# A helical minibinder on a bacterial GNAT family acetyltransferase

## The covered surface

The binder covers a surface of a bacterial GNAT family acetyltransferase where strands, helices and two loops meet. Hydrophobic side chains lie along the strands and helices, while the loops and the first turns of the adjoining helices expose polar backbone groups. The 63-residue minibinder lays its second helix across this surface, and its first helix meets the edge.

Target sequence: MSIQKATINELNSLIELFDSYRVFYHQESNLEGARKFLKDRLVNEDSVVFIAYDEGNPIGFVQLYPSFSSVGMKRSWVLNDLFVNVTARKKGFGEKLIKKAIEYAEDTGAKGILLETGHDNVTAQSLYEKIGFKRESNFFYYFSL

Starting binder sequence: QPDYEELREMLRRMEANLRAMEADLASGSVNDGEQAQISYQDLIASLDYIYNLKEQIEEIERQ

Modelled complex:
């Protein structure tokens, strides 16, 4: 298994993974929409994506969105998307992708990396805590438009 | 450090938690795409954690 940072050269592999990711959320398949979205992220450099390969096959990805700490005057990262193909699950590939994202955040001198998790998802929380994440104490408020 | 009995109990609880999460996703009760995204991320992490527990238990059983 290998993990590499995606460039435009990995776009086709990433599109397939991303579309499968959306279909799992009960969205309609939309390869052209996925292509445009991901191309814009990579070209505009407003996300960072790592793709995992198993025996040359793309099997998952993690996508980071940039953020900033004004007080710290430092980059931060948000781990926004994590996907592992159904046939590649239960092999620790999700954990490896998360660790790759953390390594990259560290290499960029970031203040840290943030992820969001469900209140009742204690199993997932156990993995994140094992990796070294700490639960924040602040409330997260959202305004819909 | 959890012993064999503790690992078995943890596995049972974590698998029950996973099944509850899977049921919520399958029922369509998660209507917000952002909430579904978080639930899917957590599903992947949960599967890996359970895999880790199973490997630890199997290692003990081989000894």
């Amino acid at each position: 298994m290998s993990i590499q940072k995606a460039t435009i050269n990995e776009l086709n592999s990433l599109i397939e993974l991303f579309d499968s990711y959306r279909v799992f959320y009960h969205q309609e398949s939309n390869l052209e929409g996925a292509r445009k979205f991901l191309k814009d992220r990579l070209v505009n450099e407003d996300s960072v994506v790592f793709i995992a390969y198993d025996e040359g096959n793309p099997i998952g990805f993690v996508q980071l969105y940039p953020s900033f700490s004004s007080v710290g005057m430092k980059r931060s990262w948000v781990l926004n998307d994590l996907f592992v193909n159904v046939t590649a699950r239960k092999k620790g590939f999700g954990e490896k992708l998360i660790k790759k994202a953390i390594e990259y955040a560290e290499d960029t001198g970031a203040k840290g990396i943030l992820l969001e998790t469900g209140h009742d998802n204690v199993t997932a929380q156990s993995l994140y805590e094992k990796i070294g994440f700490k639960r924040e104490s602040n409330f997260f408020y959202y305004f819909s438009l | 450090q959890p012993d064999y009995e503790e690992l078995r109990e943890m596995l049972r609880r974590m698998e029950a938690n996973l099944r509850a999460m899977e049921a919520d996703l399958a029922s369509g009760s998660v209507n917000d795409g952002e909430q579904a995204q978080i639930s899917y991320q957590d599903l992947i992490a949960s599967l890996d954690y359970i895999y880790n527990l199973k490997e630890q238990i199997e290692e003990i059983e081989r000894q």

All structures and outcomes described here are computational predictions, not measurements. Each mutant is built on and compared with the template, the best design up to that point, which is initially the starting binder.

## The central face and the flanking helix ends

If Ala45→Phe were introduced, binding to the target would be expected to weaken. Ala45, on the binder's second helix, nestles against target Ala124, Leu127 and Tyr128, whereas the mutant cannot be placed reliably on the target. The two helices probably approach too closely to admit an aromatic ring.

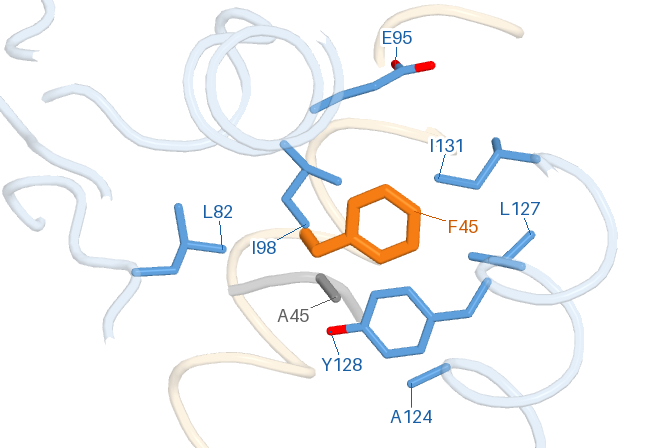
Ala45→Phe beside target Ala124, Leu127 and Tyr128, with the old side chain in gray, the new one in orange and target residues in blue. Throughout, dashed lines are the polar contacts of just the one model drawn; the text follows the consensus of the predictions, so the two can differ.

Asn17→His is worth a look, because it is predicted to impair binding. From the first helix, Asn17 hydrogen-bonds to the backbone of target Asp120, Val122 and Thr123, and to the Thr123 side chain. With histidine, the binding mode becomes uncertain. Imidazole can both donate and accept hydrogen bonds, but apparently not in the geometry of the smaller amide.

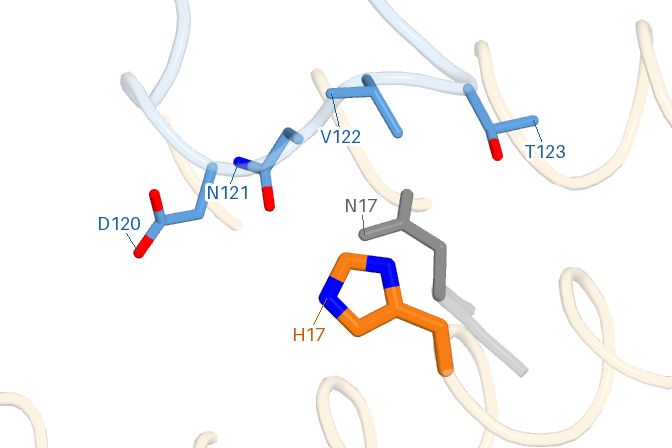
Asn17→His with target Asp120, Asn121, Val122 and Thr123.

As for Asp48→Phe, the binder ends up binding far worse in the prediction. Asp48, on the second helix, hydrogen-bonds to the backbone of target Gly92, Gly94 and Glu95, where a loop runs into a helix. Such sites expose amide NH groups that suit a carboxylate. A phenyl ring cannot satisfy them, which may be why no convincing complex emerges.

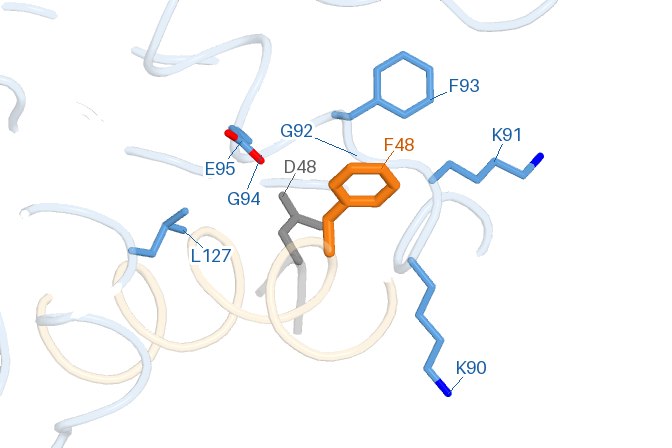
Asp48→Phe beside the target segment from Lys90 to Glu95.

With Ile44→Trp, the modelled association seems to deteriorate sharply. Ile44 lies mid-way along the second helix, against target Leu82, Val84 and Arg89. The mutant has no dependable placement, suggesting that an indole is too bulky for this patch despite being hydrophobic.

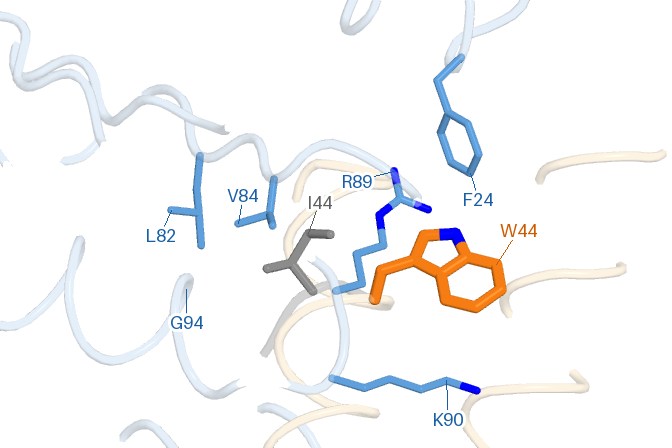
Ile44→Trp superimposed on the template's pose, near target Leu82, Val84 and Arg89.

## Along the strands

If Gln37→Met were made, predicted binding would probably be little changed. Gln37, early in the second helix, rests on target Tyr25 and hydrogen-bonds to it through the binder backbone, while also bonding to target Asp81 and the Asn80 backbone. Methionine keeps only the packing, and the backbone of binder Tyr40 picks up a hydrogen bond to Tyr25. The amide thus appears dispensable, but with no gain the template keeps glutamine.

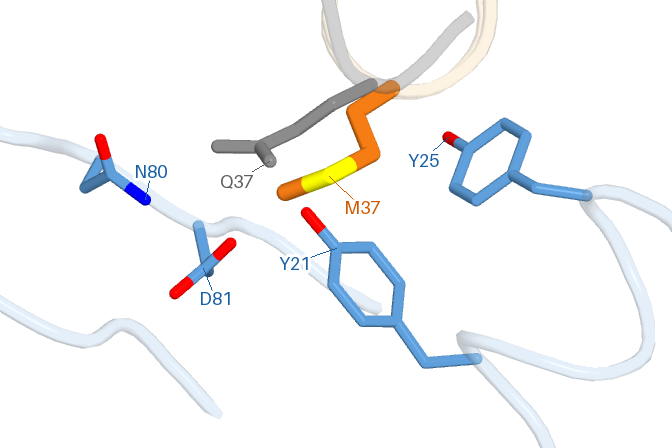
Gln37→Met among target Tyr21, Tyr25, Asn80 and Asp81.

Asn17→Ala/Gln37→Phe/Ile50→His merits attention, because it is predicted to impair binding severely. It removes the amide at position 17, places a rigid ring near target Tyr25 and replaces an isoleucine that leans on target Thr123. The resulting complex is poorly defined, and the loss cannot be assigned to any one mutation.

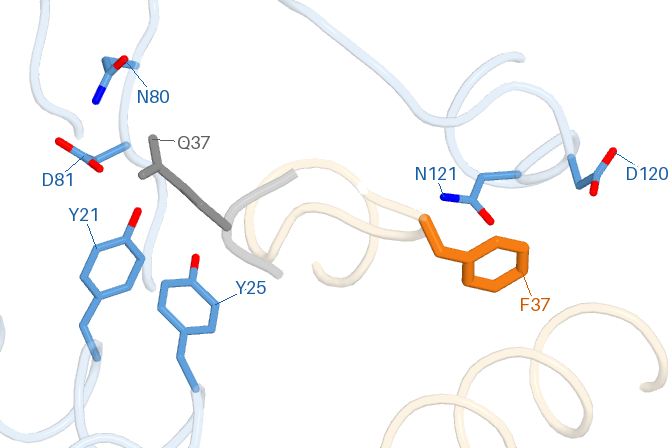
Gln37→Phe superimposed on the template's pose, near target Tyr21, Tyr25, Asn80 and Asp81.

As for Ile44→Glu, the binder is computed to end up binding much worse. Although target Arg89 is nearby, no reliable arrangement replaces the isoleucine's contacts, and burying a carboxylate against target Leu82 and Val84 is probably costly. Taken with the tryptophan mutant, this suggests that both size and polarity matter here.

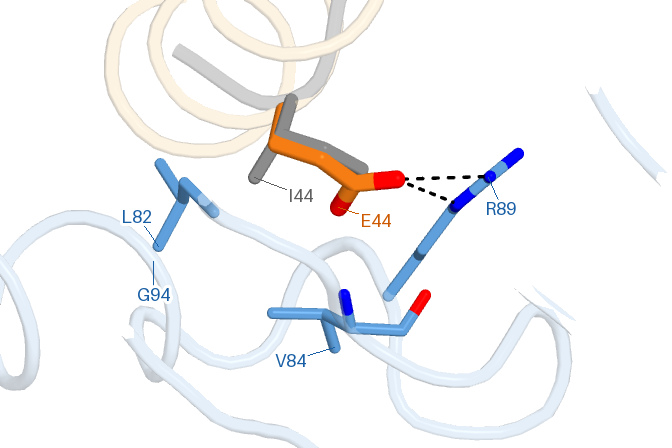
Ile44→Glu with target Leu82, Val84, Arg89 and Gly94.

## Close approaches of the second helix

With Ser46→Asn, the predicted association seems to deteriorate greatly. Binder Ser46 sits against target Thr123 and hydrogen-bonds to the Ala124 backbone. Asparagine is also polar, yet it leaves the binder's position unresolved, perhaps because a hydroxyl fits where a longer amide does not.

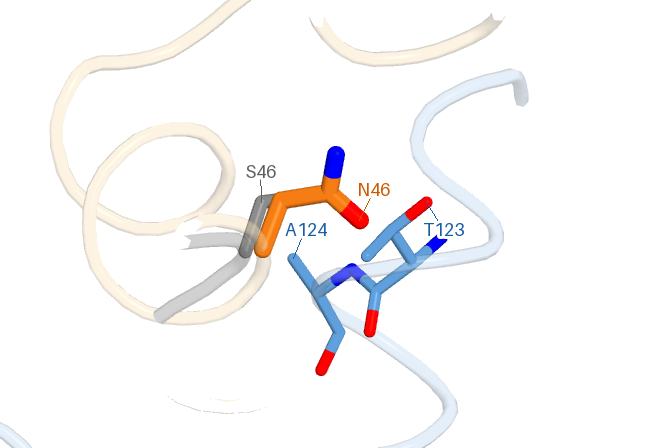
Ser46→Asn superimposed on the template's pose, beside target Thr123 and Ala124.

If Asp42→Lys were made, binding would be expected to suffer badly. Binder Asp42 centres a hydrogen-bond network with target Thr117, Asn121, Tyr128 and the Gly118 backbone. Lysine is longer, oppositely charged and unable to accept these bonds, a plausible reason why the mutant finds no credible fit.

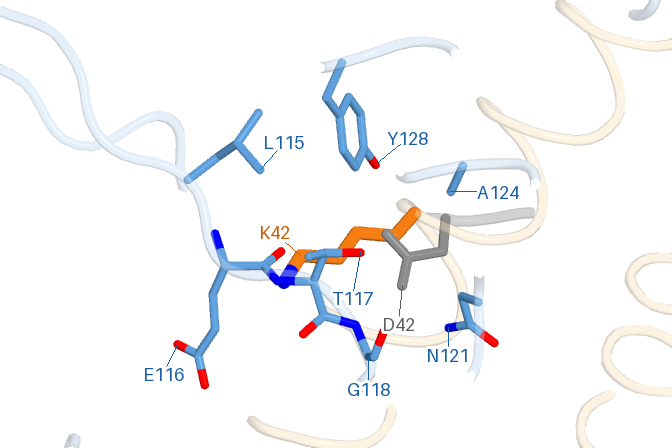
Asp42→Lys superimposed on the template's pose, among target Thr117, Gly118, Asn121 and Tyr128.

Ala45→Gly is worth examining, because it greatly impairs computed binding. It deletes the methyl group that meets target Ala124, Leu127 and Tyr128, and the complex is no longer predicted with confidence. Glycine may both leave a cavity and destabilize the binder's helix. Since phenylalanine also fares worse than alanine, the acceptable size range looks narrow.

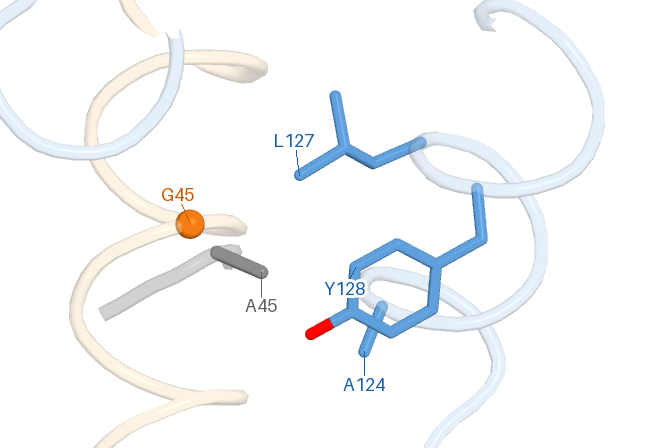
Ala45→Gly facing target Ala124, Leu127 and Tyr128.

As for Ala36→Glu, the binder ends up with far weaker predicted binding. Binder Ala36 lies against target Tyr25, and the mutant has no settled orientation. A long, charged side chain may be unwelcome beside that ring, although so modest a contact does not fully explain the size of the loss.

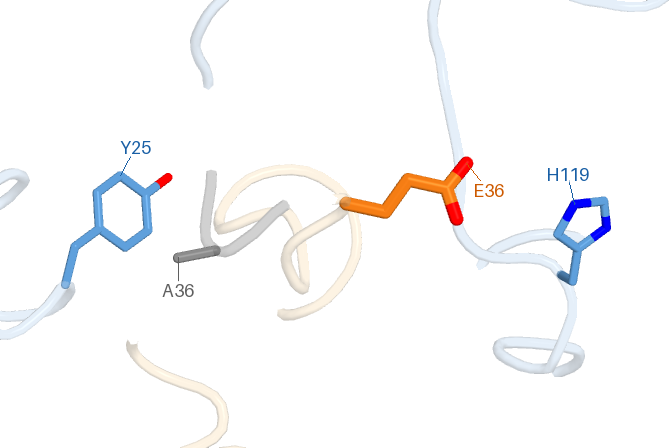
Ala36→Glu superimposed on the template's pose, with target Tyr25 and His119.

With Ile44→Val/Ala45→Met/Leu47→Lys, the modelled association seems to deteriorate. These mutations shorten the side chain facing target Leu82 and Val84, enlarge the one facing Leu127 and put a positive charge beside Arg89 and Lys90. Each could contribute, but they are not separated, and the mutant's contacts are too uncertain to interpret.

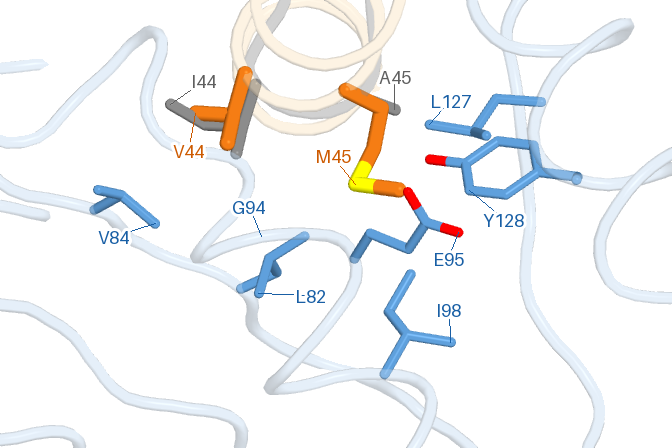
Ile44→Val/Ala45→Met with target Leu82, Val84, Leu127 and Tyr128.

## The two loops and their margins

If Asn17→Leu were made, predicted binding would probably be severely compromised. Leucine resembles asparagine in shape, but its side chain cannot hydrogen-bond to target Asp120, Val122 or Thr123, and no trustworthy complex results. Together with the histidine mutant, this points to a need for precisely placed polar atoms.

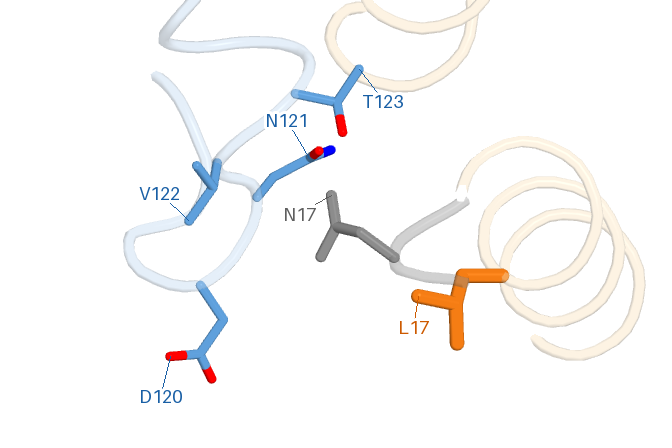
Asn17→Leu beside the target segment from Asp120 to Thr123.

Leu47→Glu is worth a look, because it is predicted to improve binding. Leu47, on the second helix, lies against target Arg89 and Lys90. Glutamate retains the Lys90 contact and forms a salt bridge with Arg89, so charge complementarity is the likely benefit. Elsewhere, binder Leu25 meets target Phe24 and binder Tyr51 meets target Gly92, while Asn17 loses its bond to the target's Val122 backbone. This mutant becomes the template.

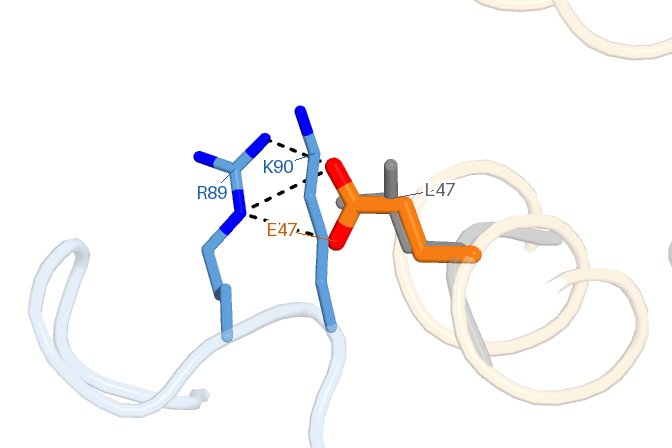
Leu47→Glu with target Arg89 and Lys90.

As for Met21→Arg/Ser46→Thr/Ile50→Ala, the binder is expected to end up binding far worse than the new template. Binder Met21 touches target Asn121, while Ser46 and Ile50 both touch Thr123, and the mutant cannot be positioned with any assurance. Crowding at position 46 would agree with the asparagine result, but the other mutations may matter as much.

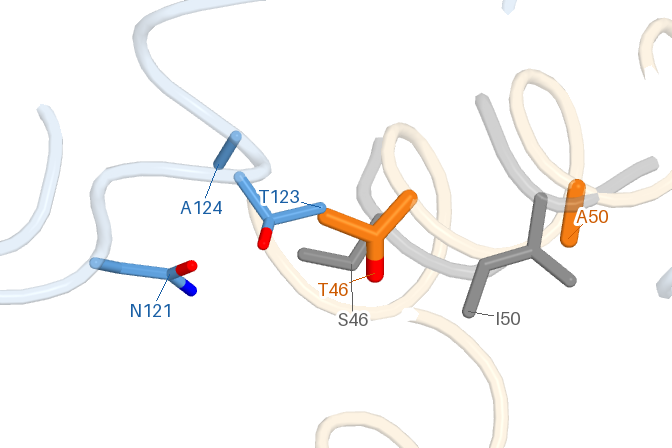
Ser46→Thr/Ile50→Ala near target Asn121, Thr123 and Ala124.

With Met14→Ala, the modelled association seems to improve greatly. On the first helix, alanine contacts target Thr123, as methionine does. Binder Asn17 recovers its bond to the target's Val122 backbone and binder Gln37 bonds to target Asp81, although Leu25 leaves target Phe24. The smaller side chain may let the helix settle more comfortably, but these shifts hardly account for so large a gain. The template now carries Ala14 and Glu47.

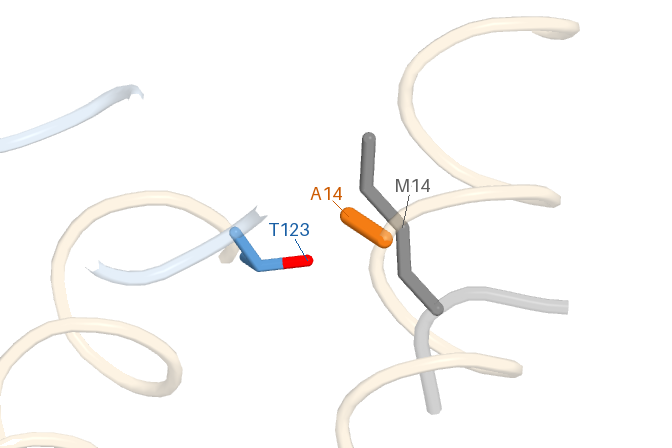
Met14→Ala beside target Thr123.

If Ser39→Leu/Asp42→Trp/Tyr49→Asn were made, binding would be expected to weaken drastically. Leu39 replaces a serine with no stable contact and merely grazes target His119. Trp42 bonds to target Thr117 and rests on Thr117, Ala124 and Gln125, but lacks the aspartate's bonds to Gly118, Asn121 and Tyr128. Whereas Tyr49 covers target Thr123, Ser126 and Leu127, Asn49 scarcely reaches the latter two. Binder Asn17 also loses its bonds to the target backbone, while Gln41 gains one at target Asn80. Disruption at position 42 would echo the lysine mutant, though its share is not isolated.

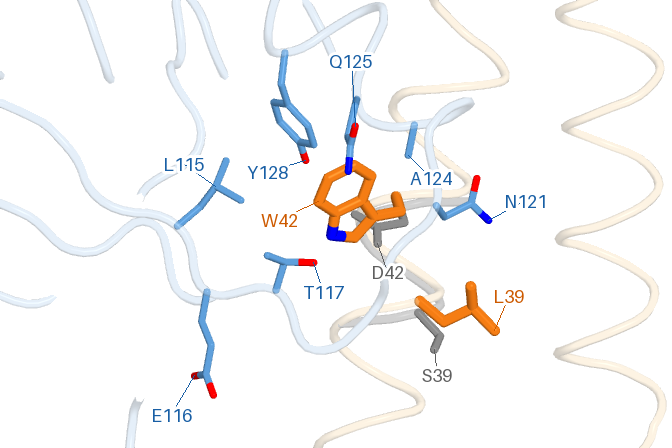
Ser39→Leu/Asp42→Trp with target Thr117, Asn121, Ala124, Gln125 and Tyr128.

Asp24→Lys/Glu34→Arg/Ser39→His merits attention, because it improves computed binding. None of the replaced residues contacts the target consistently. On the second helix, Arg34 now forms a salt bridge with target Glu116 and His39 brushes Asn121, while Lys24 on the first helix just reaches target Asp120. Binder Leu25 returns to target Phe24, and binder Tyr40 bonds to target Arg89. Exchanging acidic for basic residues near this acidic loop plausibly helps, but no single mutation can be credited. All three are retained.

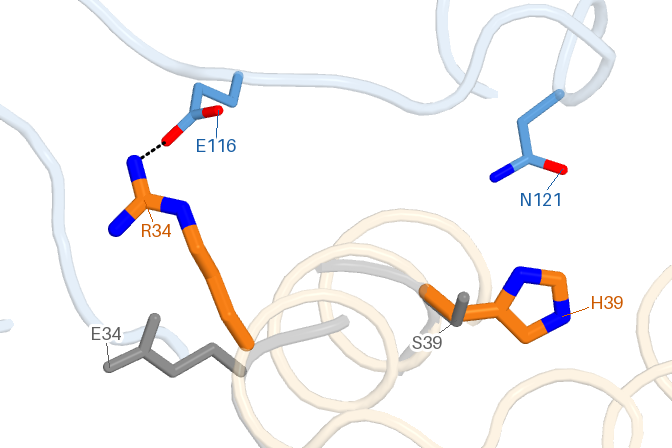
Glu34→Arg/Ser39→His with target Glu116 and Asn121.

## The interface as a whole

The best design in the series carries Met14→Ala/Asp24→Lys/Glu34→Arg/Ser39→His/Leu47→Glu. Its interface is modelled with confidence, and it is predicted to bind far better than the starting binder.

Final binder sequence: QPDYEELREMLRRAEANLRAMEAKLASGSVNDGRQAQIHYQDLIASEDYIYNLKEQIEEIERQ

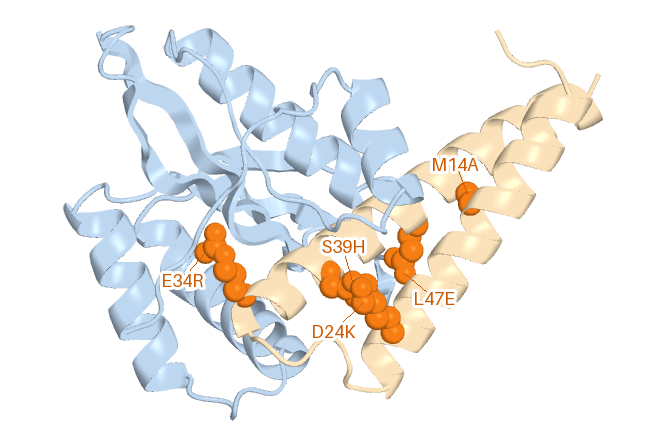
The final complex, with the target in pale blue, the binder in pale orange and side chains that differ from the start as orange spheres.

The predictions favor short polar side chains where the target exposes its backbone: Asn17, Asp42, Ser46 and Asp48 on the binder. Among them belong closely fitted nonpolar residues, isoleucine at 44 and alanine at 36 and 45. Binder Tyr40, Gln41 and Tyr49 also make extensive contacts, although none is varied alone, and position 37 accepts glutamine or methionine.

At the margins, the predictions favor alanine over methionine at binder position 14 and glutamate at 47 opposite target Arg89. They also favor Lys24, Arg34 and His39 as a group along the target loop bearing Glu116 and Asp120. They argue against bulky rings at 44 and 45, glycine at 45, negative charge at 36 and 44, and replacing the polar anchors, even with other polar residues.